A nanobody against the HyCI endopeptidase

The starting design is a 113-residue nanobody that sits against a helix and neighbouring strands of its target, hydrogenase 3 maturation endopeptidase HyCI from a candidate division WOR-3 bacterium. All structures here are computer models, and every binding effect is predicted from them rather than measured.

Target sequence: MLREGRETAEGETGKLSGSTVVIGVGNRLRGDDAVGCSVIDALKGKVAALLFDAESAPENFIEPAVETKPTRILFIDACDFGGKPGEFKLFGREEIGRLALGLVSTHTLPLTLTAELLEQRTGAEVWLLGVQPARLEFGAQMSRQVAKALPAIVEFVRDWLSAAPPDNAGSQL

Starting binder sequence: DVQLQASGGGSVQAGGSLRLSCVASQNISSLTMVGWYRQVPGSQRERVALIFKSRISYAGSVEGRFTISRDNAKNSIYLQMNNLKPEDSAVYYCRAYAFRLYWGQGTQVTVSS

A model of the two together, with the target as the first chain:
Amino acid sequence: MLREGRETAEGETGKLSGSTVVIGVGNRLRGDDAVGCSVIDALKGKVAALLFDAESAPENFIEPAVETKPTRILFIDACDFGGKPGEFKLFGREEIGRLALGLVSTHTLPLTLTAELLEQRTGAEVWLLGVQPARLEFGAQMSRQVAKALPAIVEFVRDWLSAAPPDNAGSQL
Amino acid sequence: DVQLQASGGGSVQAGGSLRLSCVASQNISSLTMVGWYRQVPGSQRERVALIFKSRISYAGSVEGRFTISRDNAKNSIYLQMNNLKPEDSAVYYCRAYAFRLYWGQGTQVTVSS
């Protein structure tokens, strides 16, 4: 179920306590910066994870995410890691910090701070799936390279979600 | 570019065993996630088993009967299939992620009753 800023499901989806949260980040009007949001669109109604379409304001989803008591949190965003357009790479929490300090991310301080706060508040594993963009201009459509890669990116997220989460015996809520 | 070469399919009686192998063209320790899928004609591919770091996941229908493993020295990913059932008949595919999604060629498994 796609969430738009808070948990509103009555019992059924809220019983994913100890589950995974996926947060799509980016500006839908800036070419490949739409990729995080586009992956959320493709997953809607098809996975058990809690989905947040954060657009350009991931910090607004800290409290909603904390309330779900996740064991894993996955951000999806355009990221310049020196790959070829449409390539994707999974970054762990420490690597997210290095991206911000090295100025290689297409999204800056808000994502890094949000990831840090979520880890501190929840104890969850925090990951970033970074997608290498070809273009980020306002008004541009998604590039052919990223659009072509989108099905594979969605499959990666589905596979990653199906992998067993770490044992979190303290998280029953 | 990653090449994946799967083998080990064949025909077997119900209750039998097969071991599928998938050899990767690059060091499997550099792959983000590896796994096995299967497909019955006319159906969607079904996830069978995955490895992500030290974590292993199985489809409920094969848990307890199938074992996924890897051998870094042989650069290989395996699927040991025990107590096979006619329902396990399918084309089996290995797949892996590096910076892209990569598939192996399918290998046919046929289980007769």
């Amino acid at each position: 179920m796609l969430r738009e800023g808070r948990e509103t499901a009555e019992g059924e989806t809220g019983k994913l306590s100890g589950s995974t949260v996926v947060i799509g980040v980016g500006n839908r009007l800036r070419g490949d910066d739409a990729v995080g949001c586009s992956v959320i669109d493709a997953l809607k109604g098809k996975v058990a994870a809690l989905l947040f379409d954060a657009e350009s304001a991931p910090e607004n989803f800290i409290e909603p995410a904390v309330e779900t008591k996740p064991t894993r949190i996955l951000f999806i965003d355009a990221c310049d890691f020196g790959g070829k357009p449409g390539e994707f790479k999974l970054f762990g929490r420490e690597e997210i910090g290095r991206l911000a300090l090295g100025l290689v991310s297409t999204h800056t301080l808000p994502l890094t701070l949000t990831a840090e706060l979520l880890e501190q508040r929840t104890g969850a594993e925090v990951w970033l799936l970074g997608v290498q963009p070809a273009r980020l201009e306002f008004g541009a459509q998604m590039s052919r390279q990223v659009a072509k890669a989108l099905p594979a990116i969605v499959e990666f997220v589905r596979d990653w979600l199906s992998a067993a989460p770490p044992d979190n015996a303290g998280s029953q809520l | 570019d990653v090449q994946l070469q799967a083998s080990g399919g064949g025909s077997v009686q119900a209750g039998g065993s097969l071991r599928l192998s998938c050899v990767a063209s690059q060091n499997i320790s550099s792959l983000t996630m590896v796994g096995w899928y299967r497909q019955v004609p006319g159906s969607q591919r079904e996830r069978v088993a995955l490895i992500f770091k030290s974590r292993i996941s199985y489809a409920g229908s094969v848990e307890g009967r199938f074992t996924i493993s890897r051998d870094n020295a042989k650069n290989s990913i395996y699927l040991q299939m025990n107590n096979l059932k006619p329902e396990d008949s399918a084309v089996y595919y290995c797949r892996a992620y590096a910076f892209r999604l990569y598939w192996g060629q399918g290998t046919q498994v046929t289980v007769s009753s």

Numbering runs sequentially along each chain and follows no antibody scheme. The binder's Tyr37, Arg47, Arg95 and Tyr97 gather around Asp159 on the target helix. Binder Thr32 and Met33, in CDR1, rest on target Phe156, while Phe52, in CDR2, lies against target Leu90, Trp127 and Trp160. CDR3 also reaches the target strand around Phe88. Each variant is built from and compared with the reference, the best design so far, which is initially this one.

Does F99L, in CDR3, bring about stronger binding than that of the reference?

Prediction: No; binding roughly matches the reference, which stays. Leucine gives up the phenylalanine's contact with target Phe81, but still packs against target Glu87 and Lys89 and keeps the backbone hydrogen bond to Phe88. That bond needs no particular side chain, which may explain the tolerance.

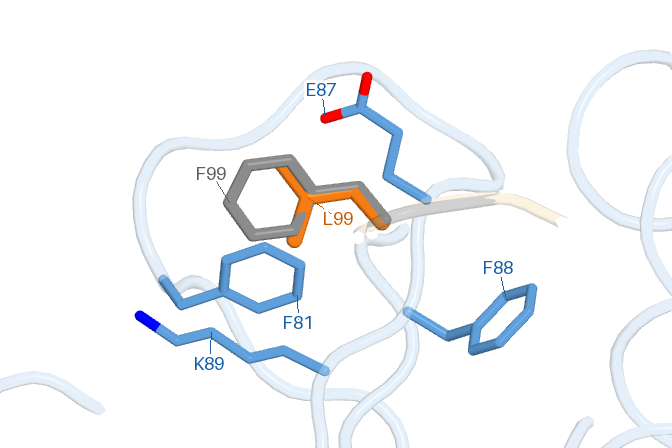
F99L beside target Phe81, Glu87, Phe88 and Lys89, with the old side chain gray, the new one orange and target residues blue. Here and below, any dashes link polar atoms that lie close in one sampled model; a bond that most other predictions lack is treated as absent in the text.

Is the effect of S57T, in CDR2, on interface affinity enhancing, neutral or detrimental?

Prediction: Enhancing, and this variant becomes the reference. Serine hydrogen-bonds to the backbone of target Ser162, whereas threonine bonds to that of Ala164. Binder Leu50 and Arg55 also gain packing against target Ala163 and Ala164, respectively. Threonine keeps a hydroxyl and adds a methyl group, which may help settle this target loop against the binder.

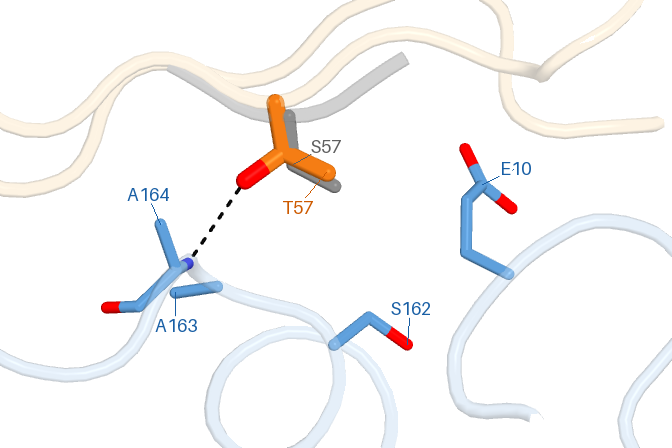
S57T with target Glu10, Ser162, Ala163 and Ala164.

Is the nanobody a worse binder after R95S, in CDR3, than the reference is?

Prediction: Yes, it binds worse, so Arg95 stays. The arginine forms salt bridges with target Glu155 and Asp159, while short, uncharged serine makes no lasting contact. Binder Phe52 and Tyr97 also lose interactions. The acidic face of the helix probably needs a long, positive partner here.

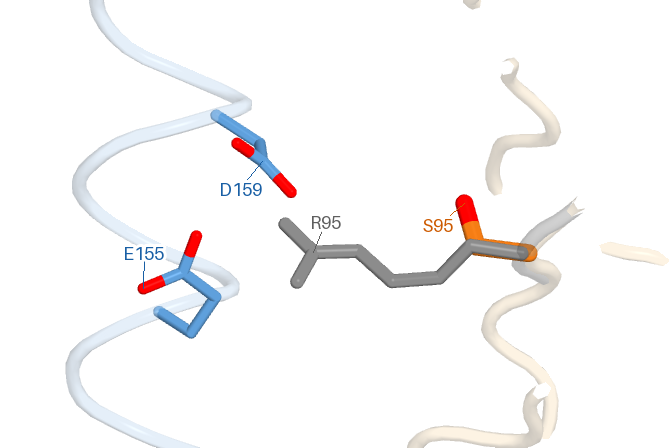
R95S with target Glu155 and Asp159.

Do R55V and T57I in CDR2, with R100Y in CDR3, bring about stronger binding?

Prediction: No, binding weakens greatly, and the set is dropped. In the reference, binder Arg55 and Arg100 form salt bridges with target Glu125 and Glu87, respectively, and Thr57 bonds to the target loop. The replacements lack those charges and that hydroxyl. However, the variant has no reliable modelled position, and no single substitution can be blamed.

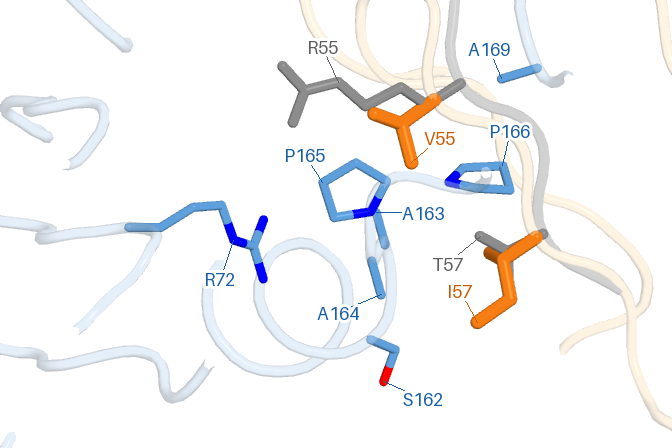
R55V and T57I with target Arg72, Ser162 through Pro166, and Ala169.

How would you classify F52M and A59N in CDR2, combined with Y97W in CDR3: enhancing, neutral or detrimental?

Prediction: Strongly detrimental; the reference is unchanged. Binder Ala59 only grazes target Glu10, but Phe52 covers a hydrophobic patch, and Tyr97 both packs against the target helix and hydrogen-bonds to Glu155, Phe156 and Asp159. Losing the Phe52 ring or the Tyr97 hydroxyl could be costly, though the variant cannot be placed confidently enough to tell.

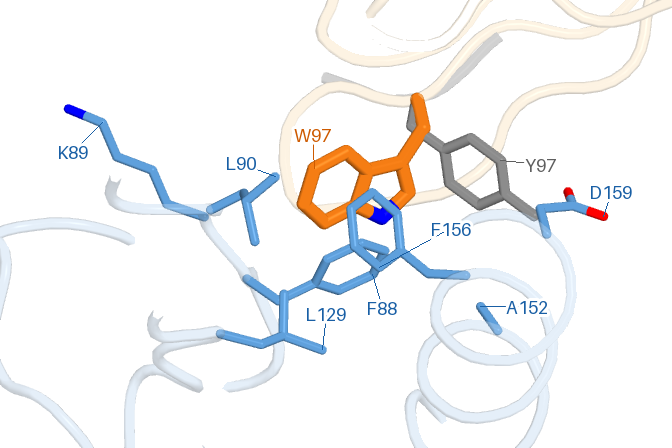
Y97W, with the variant laid onto the earlier design's pose, near target Phe88, Leu90, Phe156 and Asp159.

Does L50P, in CDR2, leave the nanobody a worse binder than the reference?

Prediction: Yes, it binds worse, and Leu50 is kept. Leucine packs against target Asp159 and Ala163, whereas proline only brushes Asp159 and Ser162. Binder Phe52 loses target Ala163, and binder Arg47 gains a salt bridge with target Glu155 but approaches the like-charged Arg158. Proline's shorter reach and constrained backbone are plausible causes.

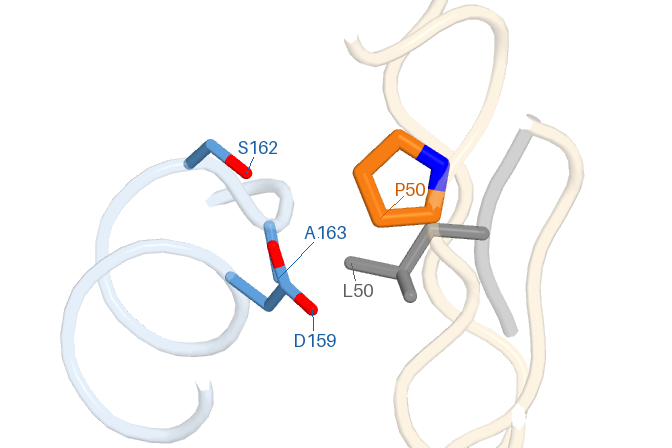
L50P with target Asp159, Ser162 and Ala163.

Does F99L bring about stronger binding now that the reference carries Thr57?

Prediction: No; binding is about level, and the reference stands. Leucine again loses target Phe81 while preserving the packing against Glu87 and Lys89 and the backbone bond to Phe88. An aromatic ring seems optional here.

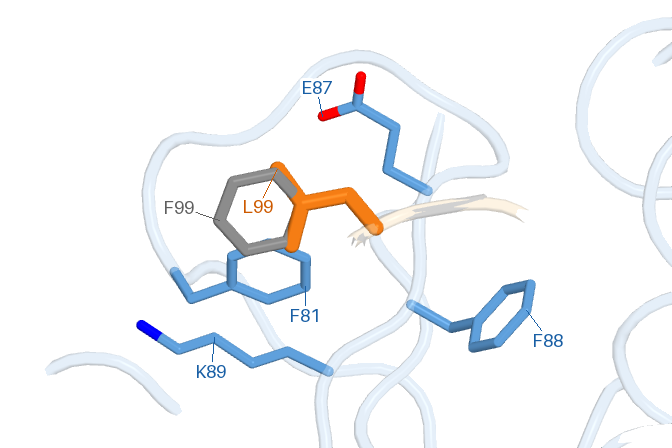
F99L with target Phe81, Glu87, Phe88 and Lys89.

Is Y58H, in CDR2, enhancing, neutral or detrimental for affinity?

Prediction: Neutral, so it is not adopted. Neither tyrosine nor histidine holds a steady contact with the target, which probably leaves the interface indifferent to the exchange of rings.

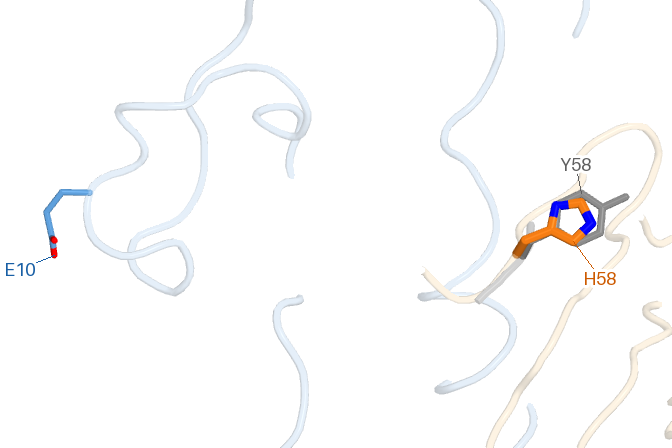
Y58H with target Glu10.

Is the nanobody a worse binder after T32D in CDR1, together with Y97K and L101G in CDR3?

Prediction: Yes, it binds far worse, and the set is discarded. In the reference, binder Thr32 packs against target Leu90 and Phe156, and binder Leu101 against target Ala152. Lysine cannot reproduce the ring and hydroxyl of Tyr97, which makes it a suspect, but the effects are not separated and no dependable pose emerges.

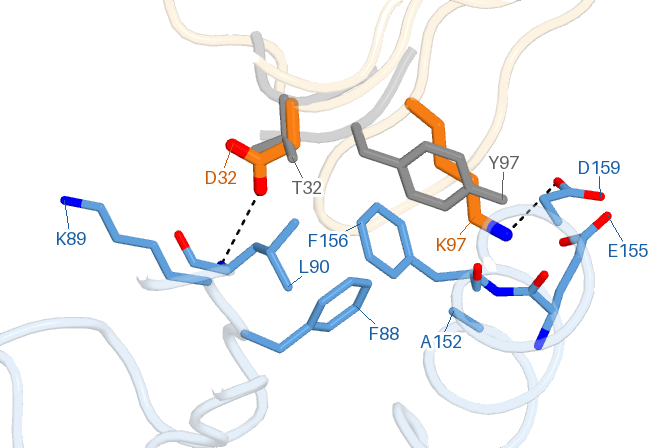
Y97K and T32D near target Phe88, Leu90, Glu155, Phe156 and Asp159.

Does F99R, in CDR3, bring about stronger binding than that of the reference?

Prediction: No; binding is about the same, and the reference remains. Arginine keeps the backbone bond to target Phe88 and adds a salt bridge with Glu87, but sits near the positive Lys89. Elsewhere, binder Arg95 loses its bridge to target Asp159, and binder Tyr97 its bond to the target Phe156 backbone. Gains and losses may cancel.

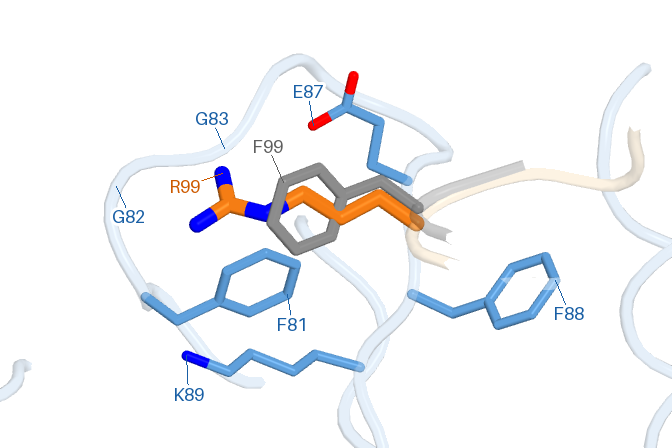
F99R with target Phe81, Glu87, Phe88 and Lys89.

Taken together, are F52G and T57V in CDR2 and F99V in CDR3 enhancing, neutral or detrimental?

Prediction: Detrimental, so none is kept. Glycine gives up the packing of Phe52 against target Leu90, Trp127, Trp160 and Ala163. Binder Val57 touches target Ser162 and Ala163 but cannot make threonine's side-chain hydrogen bond, while Val99 keeps the backbone bond with less packing. The whole binder shifts. Uncovering the hydrophobic patch is a likely cost, though it is not tested alone.

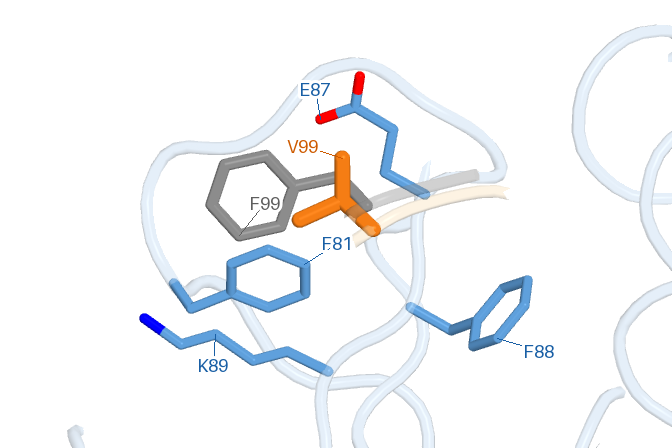
F99V with target Phe81, Glu87, Phe88 and Lys89.

Is the nanobody a worse binder after L31F and T32D in CDR1, together with F99L in CDR3?

Prediction: No, it binds better, and all three substitutions enter the reference. Binder Asp32 keeps threonine's packing against target Leu90 and Phe156 and adds a hydrogen bond to the Leu90 backbone. Position 31 has no steady contact before or after, and Leu99 makes the same contacts as Phe99. The new bond is a plausible source of the gain, but T32D is not isolated, and it also appears in the unfavorable set containing Y97K.

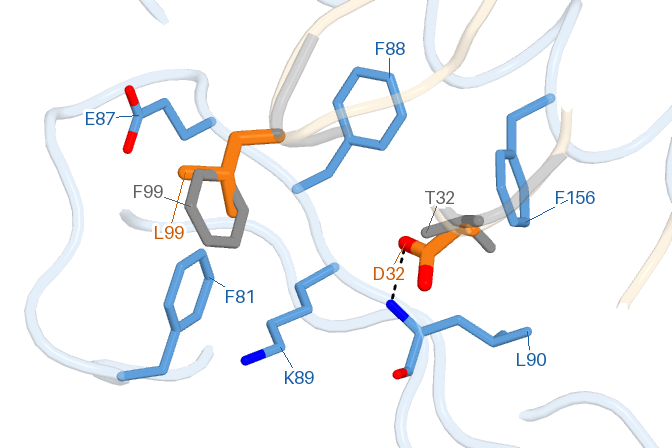
F99L and T32D with target Phe81, Glu87 through Leu90, and Phe156.

Do T57I in CDR2, with R95Y and L99F in CDR3, bring about stronger binding?

Prediction: No, binding weakens sharply, and the reference holds. The model gives no trustworthy placement. Isoleucine lacks the hydroxyl suited to the target Ala164 backbone, and tyrosine cannot replace arginine's salt bridges with target Glu155 and Asp159. These seem likelier causes than L99F, since phenylalanine and leucine were interchangeable earlier.

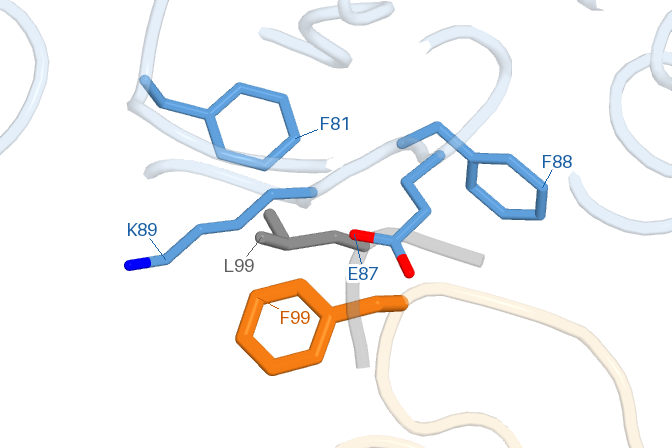
L99F with target Phe81, Glu87, Phe88 and Lys89.

Would you class L101M, in CDR3, as enhancing, neutral or detrimental?

Prediction: Detrimental, so Leu101 stays. Both side chains pack against target Ala152, and that contact does not explain the result. Further away, binder Asp32 loses its bond to target Leu90 and its packing against Phe156, and binder Tyr97 loses its bond to the Phe156 backbone. The effect may therefore be indirect.

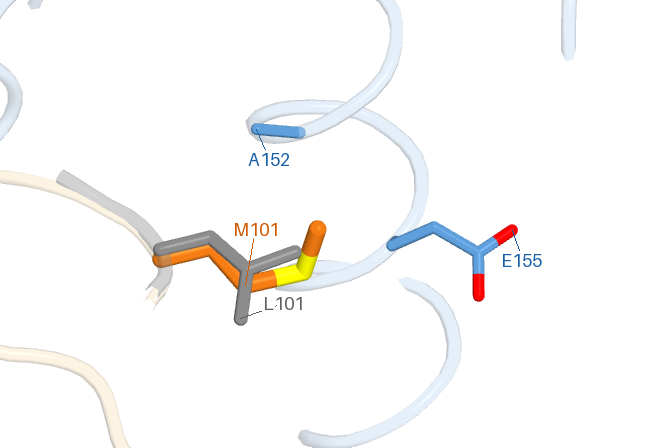
L101M with target Ala152 and Glu155.

Is the nanobody a worse binder after I56T, in CDR2, than the reference is?

Prediction: No, it binds about the same, and the reference is retained. Isoleucine has no lasting target contact and threonine merely skims target Ala164, so the added hydroxyl apparently finds little to do.

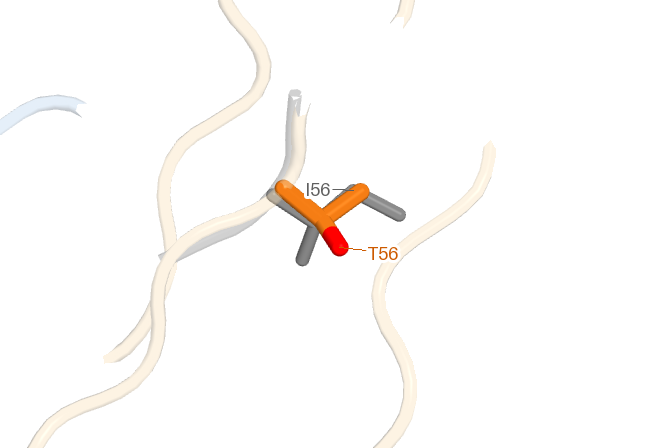
I56T, with no target residue close enough to be drawn.

Does V34S, in CDR1, bring about stronger binding than that of the reference?

Prediction: No; binding is comparable, and Val34 stays. Neither residue engages the target steadily, which is consistent with a smaller, more polar side chain making little difference to the interface.

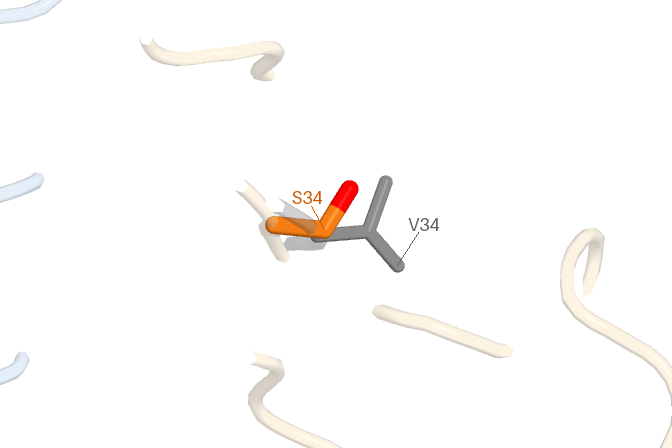
V34S, with no target residue near enough to be shown.

Is the combination of K53L in CDR2 with R100G and L101M in CDR3 enhancing, neutral or detrimental?

Prediction: Detrimental, and it is set aside. Binder Leu53 packs against target Trp127 as lysine does. Gly100 forfeits arginine's salt bridge with target Glu87 and barely reaches Phe88, while Met101 touches target Glu155 as well as Ala152. L101M is unfavorable alone, so the lost bridge need not be the cause.

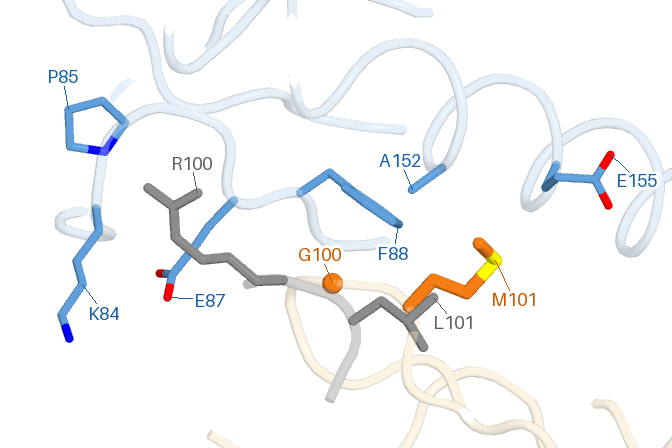
L101M and R100G near target Glu87, Phe88, Ala152 and Glu155.

Is the nanobody a worse binder after A98F, R100G and L101E, all in CDR3?

Prediction: No, it binds about the same, and the reference is unchanged. Position 98 makes no steady contact either way, and Glu101 packs against target Ala152 as leucine does. Gly100 again loses the bridge to target Glu87, while binder Arg95 loses its bridge to target Glu155 and binder Tyr97 its bond to the target Phe156 backbone. These interactions seem dispensable in this combination, although the contacts reveal nothing that compensates for them.

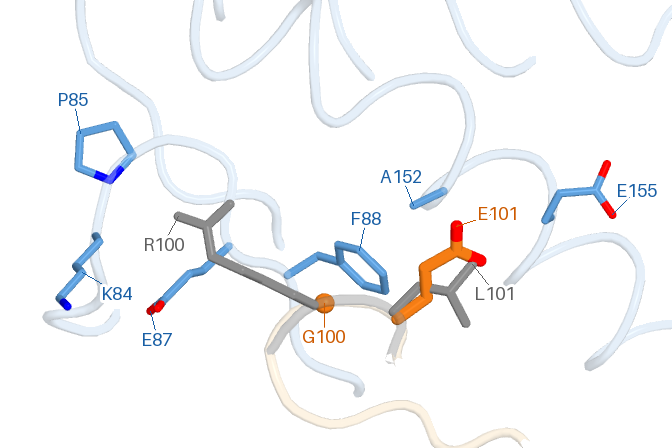
R100G and L101E near target Glu87, Phe88, Ala152 and Glu155.

The best design overall carries L31F, T32D, S57T and F99L. It is predicted to bind better than the starting design, and its interface is modelled with confidence.

Final binder sequence: DVQLQASGGGSVQAGGSLRLSCVASQNISSFDMVGWYRQVPGSQRERVALIFKSRITYAGSVEGRFTISRDNAKNSIYLQMNNLKPEDSAVYYCRAYALRLYWGQGTQVTVSS

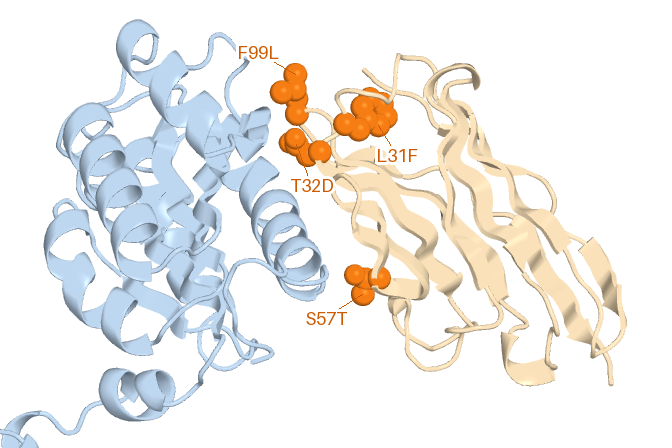
The whole final complex, with the target pale blue, the binder pale orange and the side chains that differ from the start as orange spheres.

Against this target, the predictions favor a long, positive side chain at binder position 95, facing target Glu155 and Asp159, with binder Tyr37 and Arg47 also engaging Asp159. They favor threonine at 57 for bonding to the target loop backbone, and leucine at 50 for packing beside it. The best design also keeps the ring and hydroxyl of Tyr97 against the helix, and aromatic Phe52 on target Leu90, Trp127 and Trp160, although those positions change only in combinations. Asp32, bonded to the target Leu90 backbone, is favored in company with Phe31 and Leu99.

Position 99 accepts phenylalanine, leucine or arginine, each keeping the backbone bond to target Phe88, and the substitutions tried at peripheral positions 34, 56 and 58 matter little. The predictions argue against serine at 95, proline at 50 and methionine at 101 and, less directly, against combinations that remove Phe52, Tyr97 or the hydroxyl at 57.